Side-chain replacements in a nanobody designed against a nucleoside deaminase

The target is a nucleoside deaminase from Paraburkholderia sediminicola.

Target sequence: MTLDIATEPSQLGERDMALLRAAIALADESRRNGHHPFAAIVADEHGNVVASAGNNSMPPEGDPTQHAELVAAAKAARLLTPEALAKCTLFTSAEPCCMCAGAIYWCNIGRVVYALSEHRLLGLTGDHAENPTFSLPCREVFVRGQRHIDVVGPLLEDEAAGSHLGFWS

Starting nanobody, numbered sequentially along the chain: QVQLVESGGGLVQPRGSLRLSCAASGFISDFIMVSWYRQAPGKEREMVSTIFISNRSANYSDSVKGRFTISRDNAKNTVYLHMNSLKPEDTAVYYCNAIGIGRNPWGQGTQVTVSS

Here is the predicted structure of the unmutated complex.
């Protein structure tokens, strides 16, 4: 029998849980602004917030590559050295897709904490044209790289799913 | 751009109290979370307390639980850190930070010194 790693809120420190909940709250704000309900925060090893981003994947203001994780990681990479980035955590409202996993990898970010799993997200989005879910776990992307990236999640899935209720139908 | 300005720091005796203020030049309600951080001499900056703006949910580091309280005042567009039972190890520069979409401003800091 294979046990999934169930991460309780107490398995992350209070600071990290607050930052993950902030990413979930930012996803709600992204939705209120007319964007897809996704958001990410990059914080350094001491919890200092370096960058945040919501989704901007729809034209004309954005483009399909502007997922929250990609944008937040890119902002952090412009501000910090690779050595500092390796000690950063990216907190995201949803499990990174393979594109965002690649961006996190190239930006040298060392840790990812995500709330809503891609599996649960697929159940919410179905075959919606604006979010054709790739179904390739970010862990599978990272394991093929040349460095370790620590991945924590899913966490707070019911809370994180709230931003998506009624959005994709 | 919204700017954050901390005030209320100073010199205080052990077991004393202070109230720090984080005032925003724009609307504090445009942010989803405001946090207090501190940086003691020779140490890295660390998160002390957070408050979610919409529901006032608050979190505290273990070192300050039971002694510090974070709160907001929408009428004055301000977040406060009420510090009680102060100890010499609370001596630090205190910074506020806010998080919104694409924005995470920091204040300039206010010095708190707890004499021994």
């Amino acid at each position: 029998m294979t046990l999934d790693i169930a991460t309780e809120p107490s398995q992350l420190g209070e600071r990290d849980m607050a930052l993950l909940r902030a990413a979930i709250a930012l996803a709600d704000e992204s939705r209120r602004n007319g964007h897809h309900p996704f958001a990410a925060i990059v914080a350094d090893e001491h919890g200092n917030v370096v960058a945040s981003a919501g989704n901007n994947s729809m034209p004309p203001e954005g483009d399909p590559t502007q997922h929250a994780e990609l944008v937040a990681a890119a902002k952090a990479a412009r501000l910090l050295t690779p050595e500092a980035l390796a000690k950063c955590t990216l907190f995201t409202s949803a499990e990174p897709c393979c594109m965002c996993a690649g961006a996190i990898y190239w930006c040298n970010i060392g840790r990812v904490v995500y709330a809503l799993s891609e599996h649960r997200l697929l159940g919410l989005t179905g075959d919606h044209a604006e979010n054709p879910t790739f179904s390739l776990p970010c862990r599978e992307v990272f394991v093929r790289g040349q460095r370790h990236i620590d991945v924590v999640g899913p966490l707070l899935e019911d809370e994180a799913a709230g931003s998506h209720l009624g959005f994709w139908s | 751009q919204v700017q954050l300005v901390e005030s209320g720091g100073g010199l205080v005796q052990p077991r004393g109290s202070l109230r720090l203020s984080c005032a925003a030049s724009g609307f504090i309600s445009d942010f989803i979370m405001v946090s207090w951080y501190r940086q003691a001499p020779g140490k890295e900056r660390e998160m002390v307390s957070t408050i979610f703006i919409s529901n006032r949910s608050a979190n505290y580091s273990d070192s300050v639980k039971g002694r510090f309280t974070i709160s907001r005042d929408n009428a004055k567009n301000t977040v406060y850190l009420h510090m009680n039972s102060l100890k010499p190890e609370d001596t630090a520069v205190y910074y506020c930070n806010a998080i919104g979409i694409g924005r995470n401003p920091w204040g300039q800091g206010t010095q708190v010194t707890v004499s021994s």

All structures here are predicted, and every statement about binding is computed from them rather than measured.

The first trial changes the nanobody's Ile32 to Leu in CDR1 and Asn104 to Tyr in CDR3. The result is far less likely to bind, by the model. In the starting design, which stays the baseline, Ile32 lies against target helix residues Ala22, Ala25 and Leu26, while Asn104 hydrogen-bonds to the backbone of target Val49. The variant cannot be placed reliably, so its contacts are unknown.

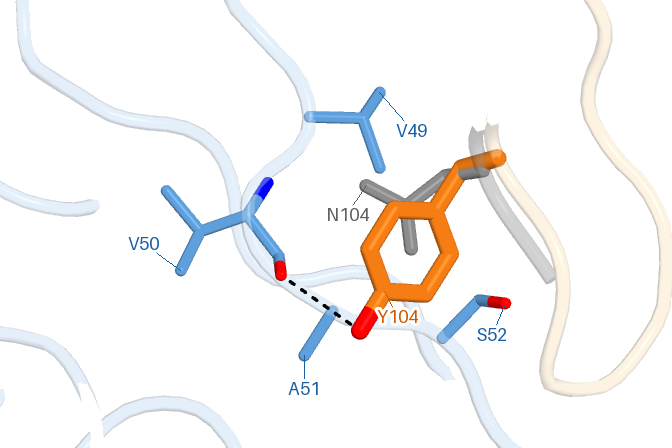
Asn104 to Tyr near target Val49 to Ser52, with the old side chain gray, the new one orange and target residues blue. Only one of the repeated predictions is pictured each time, with dashes for its possible hydrogen bonds; the text goes by what most predictions agree on, which may be fewer bonds.

The second trial makes Ala58 to Thr in CDR2 and Gly102 to Asp in CDR3, and yields a better predicted binder. Neither residue at position 58 holds a steady contact. Gly102 has a backbone hydrogen bond to target Ser52, whereas Asp102 makes both a backbone hydrogen bond and a salt bridge with target Lys75. The pairing of opposite charges is a plausible source of the gain, although it is not tested alone. Both replacements enter the baseline.

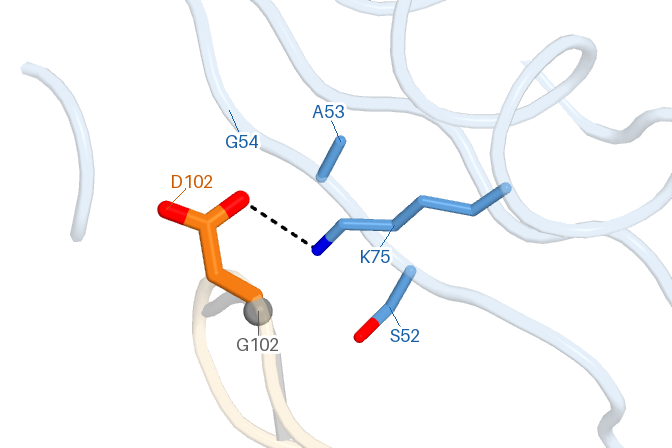
Gly102 to Asp, with target Ser52, Ala53, Gly54 and Lys75.

Phe52 to Thr in CDR2, together with Asp102 to Pro, is computed to be strongly unfavorable. The baseline's Phe52 covers target Arg21 and Ala22, a surface that the short threonine may struggle to reach. Proline has neither the charge to pair with target Lys75 nor a backbone NH to donate. These explanations rest on chemistry, since the model finds no dependable arrangement for the complex.

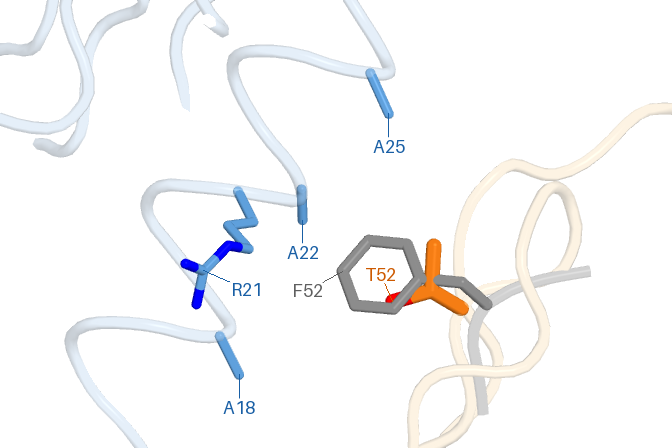
Phe52 to Thr, with target Ala18, Arg21, Ala22 and Ala25.

With Phe52 to Trp and Asp102 to Ser, the nanobody is a much poorer predicted binder. Tryptophan keeps the phenylalanine's contacts and extends to target Ala25, but serine only grazes target Ser52 and Lys75. Elsewhere, nanobody Ile101 and Asn104 gain hydrogen bonds to target Ser52, while framework Tyr37 loses its hold on target Gly47 and Asn48. The local gains may come at the price of a shift in how the framework sits.

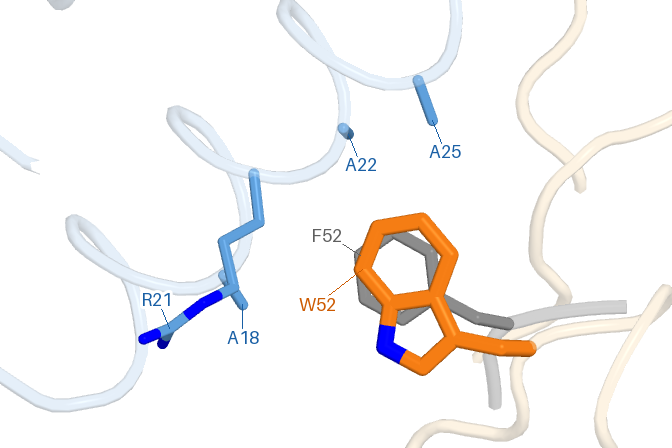
Phe52 to Trp beside target Ala18, Arg21, Ala22 and Ala25.

The fifth trial pairs Gly100 to Trp with Asp102 to Asn, both in CDR3, and is computed to be highly unfavorable. Gly100, which uses its backbone to hydrogen-bond to target Ser52, gives way to a large ring that merely brushes target Leu26, Glu29 and Ser52. The neutral Asn102 bonds to the backbone of target Gly54 instead of engaging Lys75, and framework Met47 leaves target Leu19. The added bulk appears to buy little useful contact.

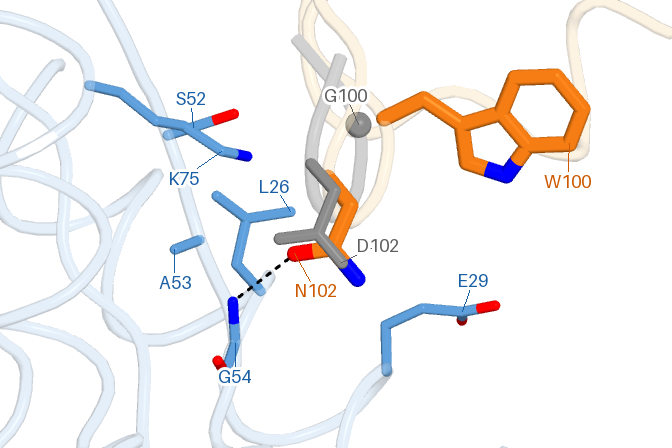
Gly100 to Trp and Asp102 to Asn, with target Leu26, Glu29, Ser52, Gly54 and Lys75.

Combining Phe52 to Trp with Asp102 to Leu makes the design much less likely to bind, by the model. Leucine cannot reproduce the salt bridge to target Lys75, and the placement is too uncertain to show whether the tryptophan still meets target Arg21 and Ala22. Because both trials with Trp52 also remove Asp102, neither reveals what the larger ring does by itself.

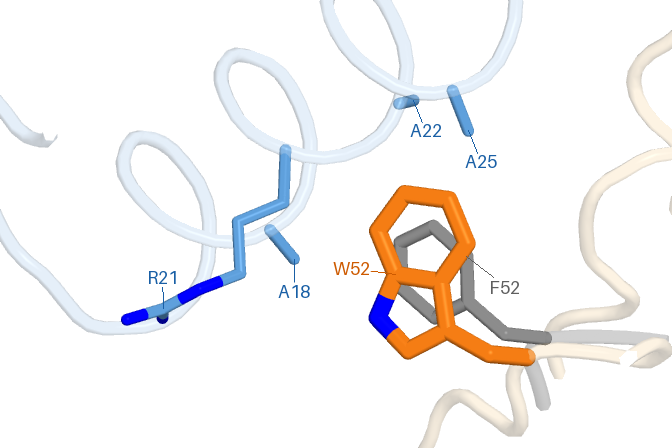
Target Ala18, Arg21, Ala22 and Ala25 around the Phe52 to Trp replacement.

Ile101 to Val and Asn104 to Asp, both in CDR3, give a far poorer predicted binder. In the baseline, Ile101 spans target Leu26, Glu29, Ser30 and Gly54, and Asn104 hydrogen-bonds to the backbone of target Val49 and Val50. No trustworthy complex emerges, but the chemistry suggests two costs: valine shortens the nonpolar reach, and aspartate lacks the amide group that can donate to backbone carbonyls.

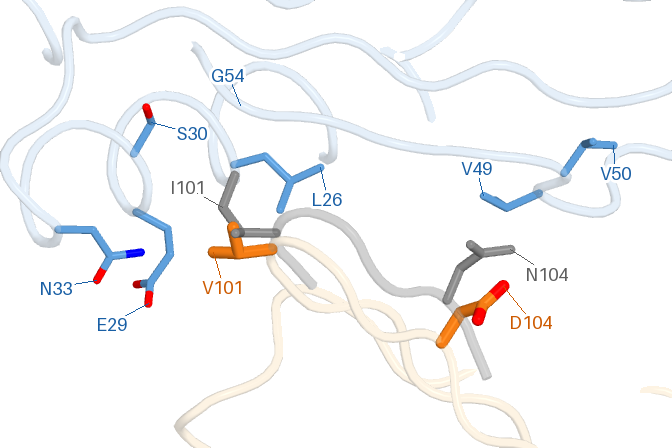
Ile101 to Val and Asn104 to Asp, with target Leu26, Glu29, Ser30, Val49, Val50 and Gly54.

The eighth trial alters CDR1 through Ile32 to Tyr and Met33 to Val, a combination computed to be very unfavorable. Both original side chains rest on target Ala22, and Ile32 also meets target Ala25 and Leu26. Small alanines let a partner approach the helix closely, so a tyrosine may crowd this patch while a valine falls short of it. The variant's position is too doubtful to check either idea.

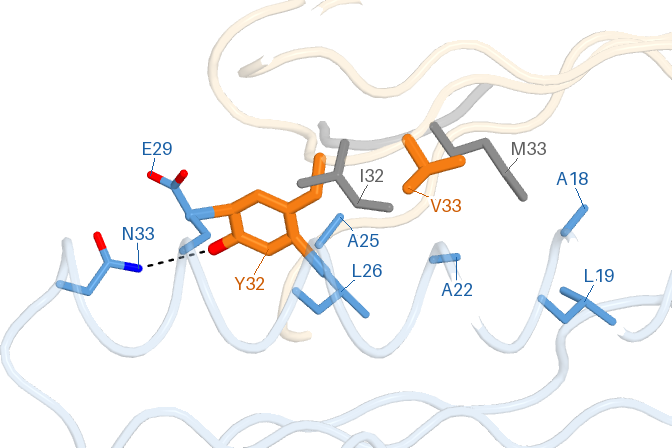
Ile32 to Tyr and Met33 to Val, with target residues including Ala22, Ala25 and Leu26.

After Ile99 to Tyr and Arg103 to Ser in CDR3, the nanobody is far less likely to bind, by the model. Arg103 only skims target Ser52, but Ile99 sits among target Leu26, Ile41 and Val49, a hydrophobic cluster where helix meets strand. A rigid ring with a polar tip could fit poorly there, though the lack of a reliable placement leaves this an inference.

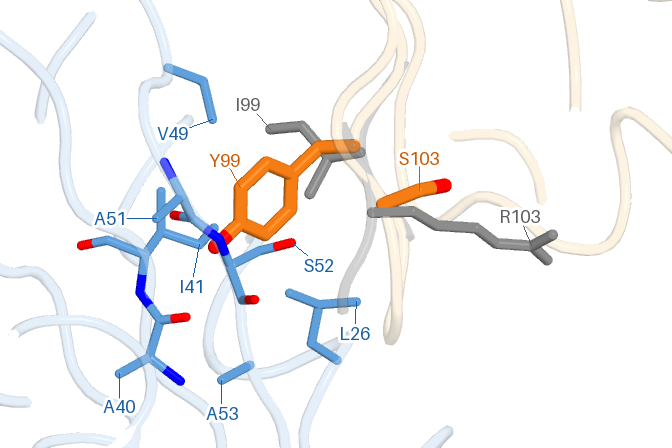
Ile99 to Tyr and Arg103 to Ser, overlaid on the baseline's pose, with target residues including Leu26, Ile41, Val49 and Ser52.

The tenth trial joins Met33 to Val with Asn104 to Tyr and produces a much poorer predicted binder. The replacements remove the methionine that touches target Ala22 and the amide that bonds to the backbone of target Val49 and Val50. The model cannot settle on a complex, as happens when either replacement appears with its earlier partner. Both are therefore suspect, but neither is isolated.

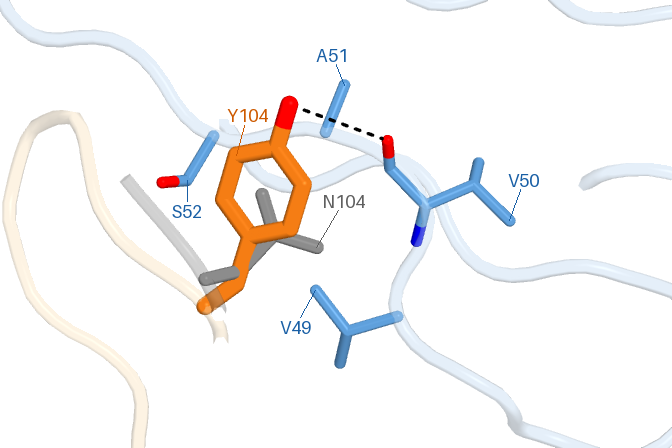
Asn104 to Tyr, with target Val49, Val50, Ala51 and Ser52.

Met33 to Ile with Asn104 to Glu is computed to be strongly unfavorable. Isoleucine keeps the contact with target Ala22. Glutamate gives up the asparagine's backbone bonds, but lies along target Val49 to Ala51, hydrogen-bonds to Ser52 and forms a salt bridge with Lys75. On the target helix, nanobody Phe52 gains Ala25, while Ile32 loses Ala22 and Met47 loses Leu19. Those losses may matter, but the contacts do not clearly explain so large a decline.

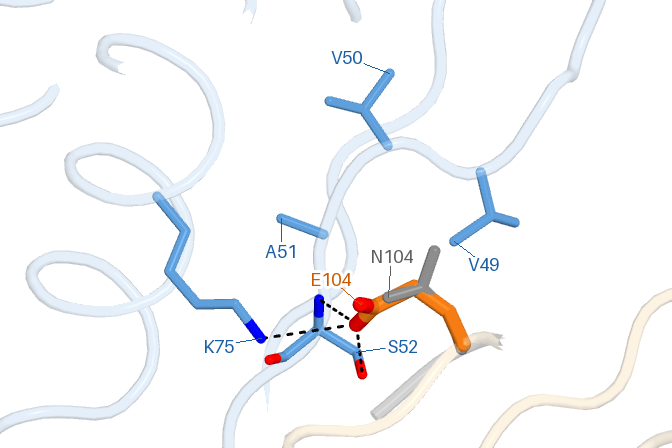
Asn104 to Glu, with target Val49 to Ser52 and Lys75.

The twelfth trial makes Phe52 to Met and Ser57 to Arg in CDR2, and the design is more likely to bind, by the model. Methionine sits more lightly than phenylalanine on target Arg21 and Ala22, and just reaches Ala25. Arg57 lies against target Arg21, where serine has no steady contact. In addition, nanobody Asn59 meets target Ala18, and framework Arg45 gains a backbone hydrogen bond to target Asn48. Arginines can stack despite their like charges, so the broader contact may outweigh the repulsion. Both replacements are carried into the baseline.

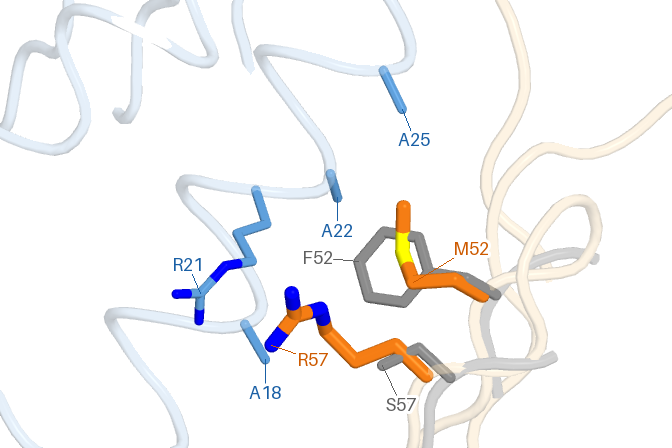
Phe52 to Met and Ser57 to Arg, with target Ala18, Arg21, Ala22 and Ala25.

Ile32 to Val with Arg103 to Gly is computed to be favorable. Valine keeps target Ala25 and Leu26 but releases Ala22, and glycine, like arginine, only skims target Ser52. Nanobody Asp102 loses its salt bridge to target Lys75, and Asn104 its hydrogen bond to the backbone of target Val49. The contacts do not account for the gain, though glycine may let CDR3 adopt a less strained shape. This variant becomes the baseline.

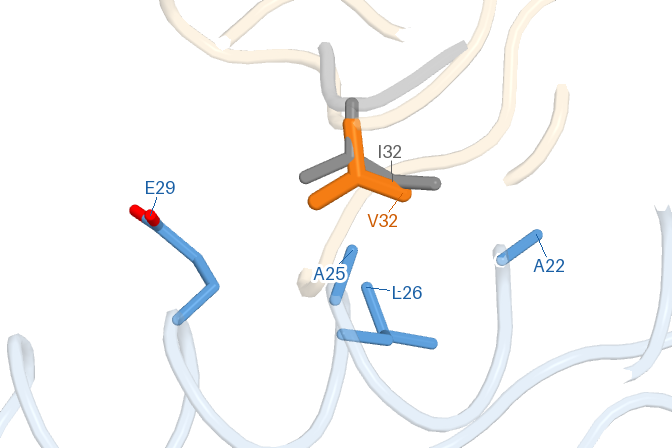
Ile32 to Val, with target Ala22, Ala25, Leu26 and Glu29.

Met33 to Phe and Asn104 to Ser make a poorer predicted binder. The ring adds target Ala18 to the methionine's contact with Ala22. Nanobody Met52 moves from target Ala22 toward Arg21 and Ala25, and Val32 gains target Glu29. The baseline's Asn104 rests on target Val49 and hydrogen-bonds to Ser52, whereas serine makes only faint contact with that strand. A weaker hold there may cost more than the helix contacts return.

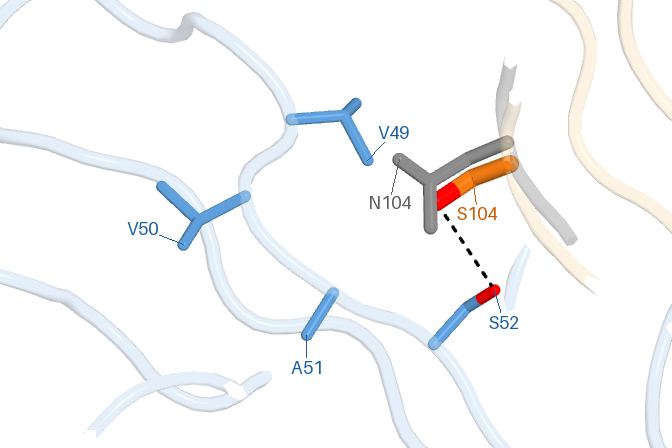
Asn104 to Ser, with target Val49, Val50, Ala51 and Ser52.

The fifteenth trial, Arg57 to His with Gly103 to Pro, leaves the nanobody much less likely to bind, by the model. Histidine hardly reaches target Arg21, and proline loses the glycine's slight contact with target Ser52. Nanobody Asp102 regains its salt bridge to target Lys75, but Ile99 and Ile101 both leave target Leu26, and Ile101 also leaves Glu29. Proline may reshape CDR3 and pull it from the helix, a loss the salt bridge apparently cannot offset.

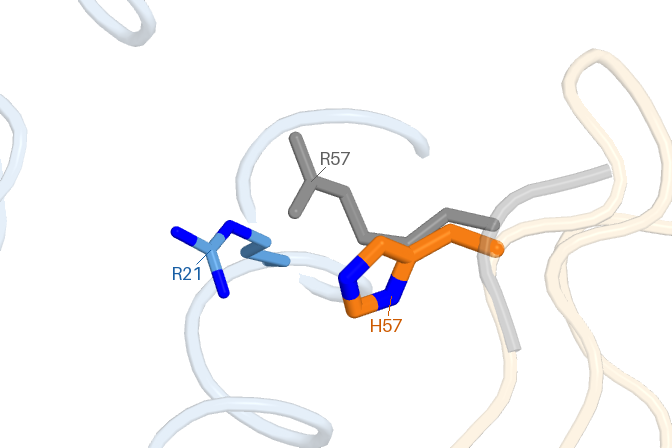
Arg57 to His beside target Arg21.

Met33 to Phe, now with Ile101 to Gln, gives a far poorer predicted binder. Phenylalanine extends from target Ala22 to Ala18 and Leu19, and nanobody Val32, Met52 and Trp106 gain contacts with target Glu29, Arg21 and Val49, respectively. Glutamine, however, abandons the isoleucine's place on target Leu26, Glu29 and Ser30 for Asn33. The decline is steeper than with the earlier Phe33 variant, which suggests that nonpolar cover at position 101 matters, although the partner replacements differ.

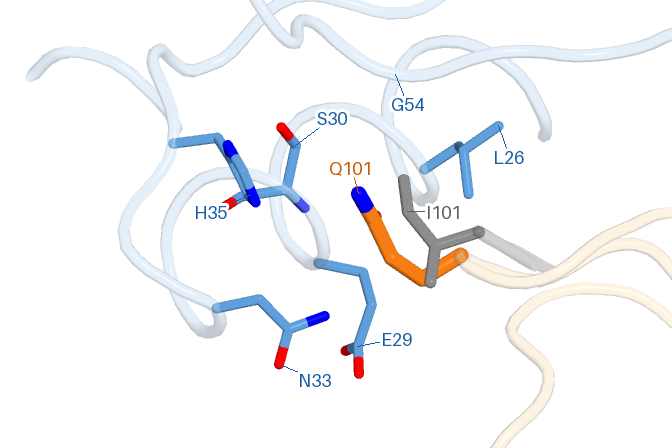
Ile101 to Gln, with target residues including Leu26, Glu29, Ser30 and Asn33.

Thr50 to Leu in CDR2, with Asn104 to Met, is computed to be highly unfavorable. Leucine firms up a marginal contact with target Ala18, and methionine lies along target Val49 to Ala51 without the hydrogen bond to Ser52. Nanobody Met33 gains target Leu19 and Met52 gains target Arg21, but Met47, Asn59 and Ile99 lose target Leu19, Ala18 and Ile41, respectively. The new nonpolar contacts seem to displace existing ones rather than add to them.

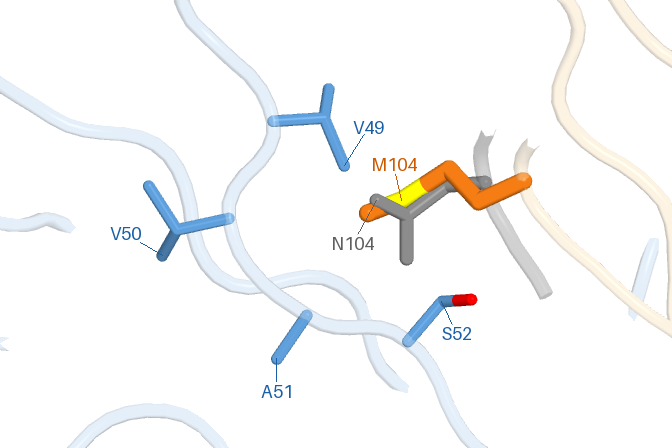
Asn104 to Met, with target Val49, Val50, Ala51 and Ser52.

With Ile99 to Phe and Gly100 to Tyr, the design is far less likely to bind, by the model. In the baseline, Ile99 nestles among target Leu26, Ile41 and Val49, and Gly100 passes lightly over target Leu26 and Ser52. Adjacent rings may be too bulky for this space, in keeping with the earlier aromatic replacements at these positions, but no credible placement is available to confirm it.

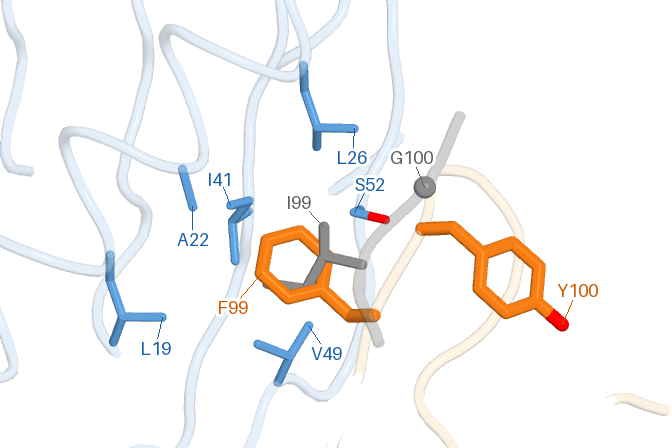
Ile99 to Phe and Gly100 to Tyr, with target Leu19, Ala22, Leu26, Ile41, Val49 and Ser52.

The best design overall comes from the thirteenth trial and carries Ile32 to Val, Phe52 to Met, Ser57 to Arg, Ala58 to Thr, Gly102 to Asp and Arg103 to Gly. It is a far better predicted binder than the starting nanobody, and its interface is modelled with confidence.

Final sequence: QVQLVESGGGLVQPRGSLRLSCAASGFISDFVMVSWYRQAPGKEREMVSTIMISNRRTNYSDSVKGRFTISRDNAKNTVYLHMNSLKPEDTAVYYCNAIGIDGNPWGQGTQVTVSS

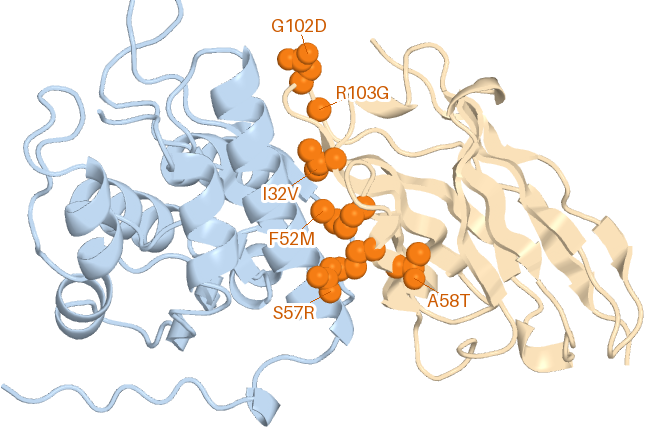
The final complex, with the target pale blue, the nanobody pale orange and the side chains that differ from the start as orange spheres.

Since every trial couples replacements, the preferences at single positions remain inferences. Along the target helix, the predictions favor moderately sized nonpolar side chains: nanobody Val32 on target Ala25 and Leu26, Met33 and Met52 on target Ala22, and Ile101 on target Leu26, Glu29 and Ser30. They favor the branched, aliphatic Ile99 in the cluster of target Leu26, Ile41 and Val49, with glycine at nanobody positions 100 and 103. At position 104 they favor asparagine, whose compact, neutral amide can hydrogen-bond to the target strand; every variant without it fares worse. The long side chain of nanobody Arg57 is accepted against target Arg21. Asp102 is also retained, although its salt bridge to target Lys75 is absent from the best design and so appears dispensable.

The framework, unchanged throughout, supplies the remainder of the modelled interface. Its Tyr37, Glu44, Arg45 and Trp106 hold the target loop from His46 to Val49, largely through hydrogen bonds and close contact around Asn48. Its Met47 covers target Arg15 and Leu19, and its Lys65 pairs with target Glu14, which Asn59 of CDR2 also touches. The predictions weigh against variants with aromatic rings at nanobody positions 32, 33, 99, 100 or 104, proline at 102 or 103, or a shorter or polar side chain at 101. Above all, they favor keeping the helix, strand and loop engaged together over adding a contact that loosens any of them.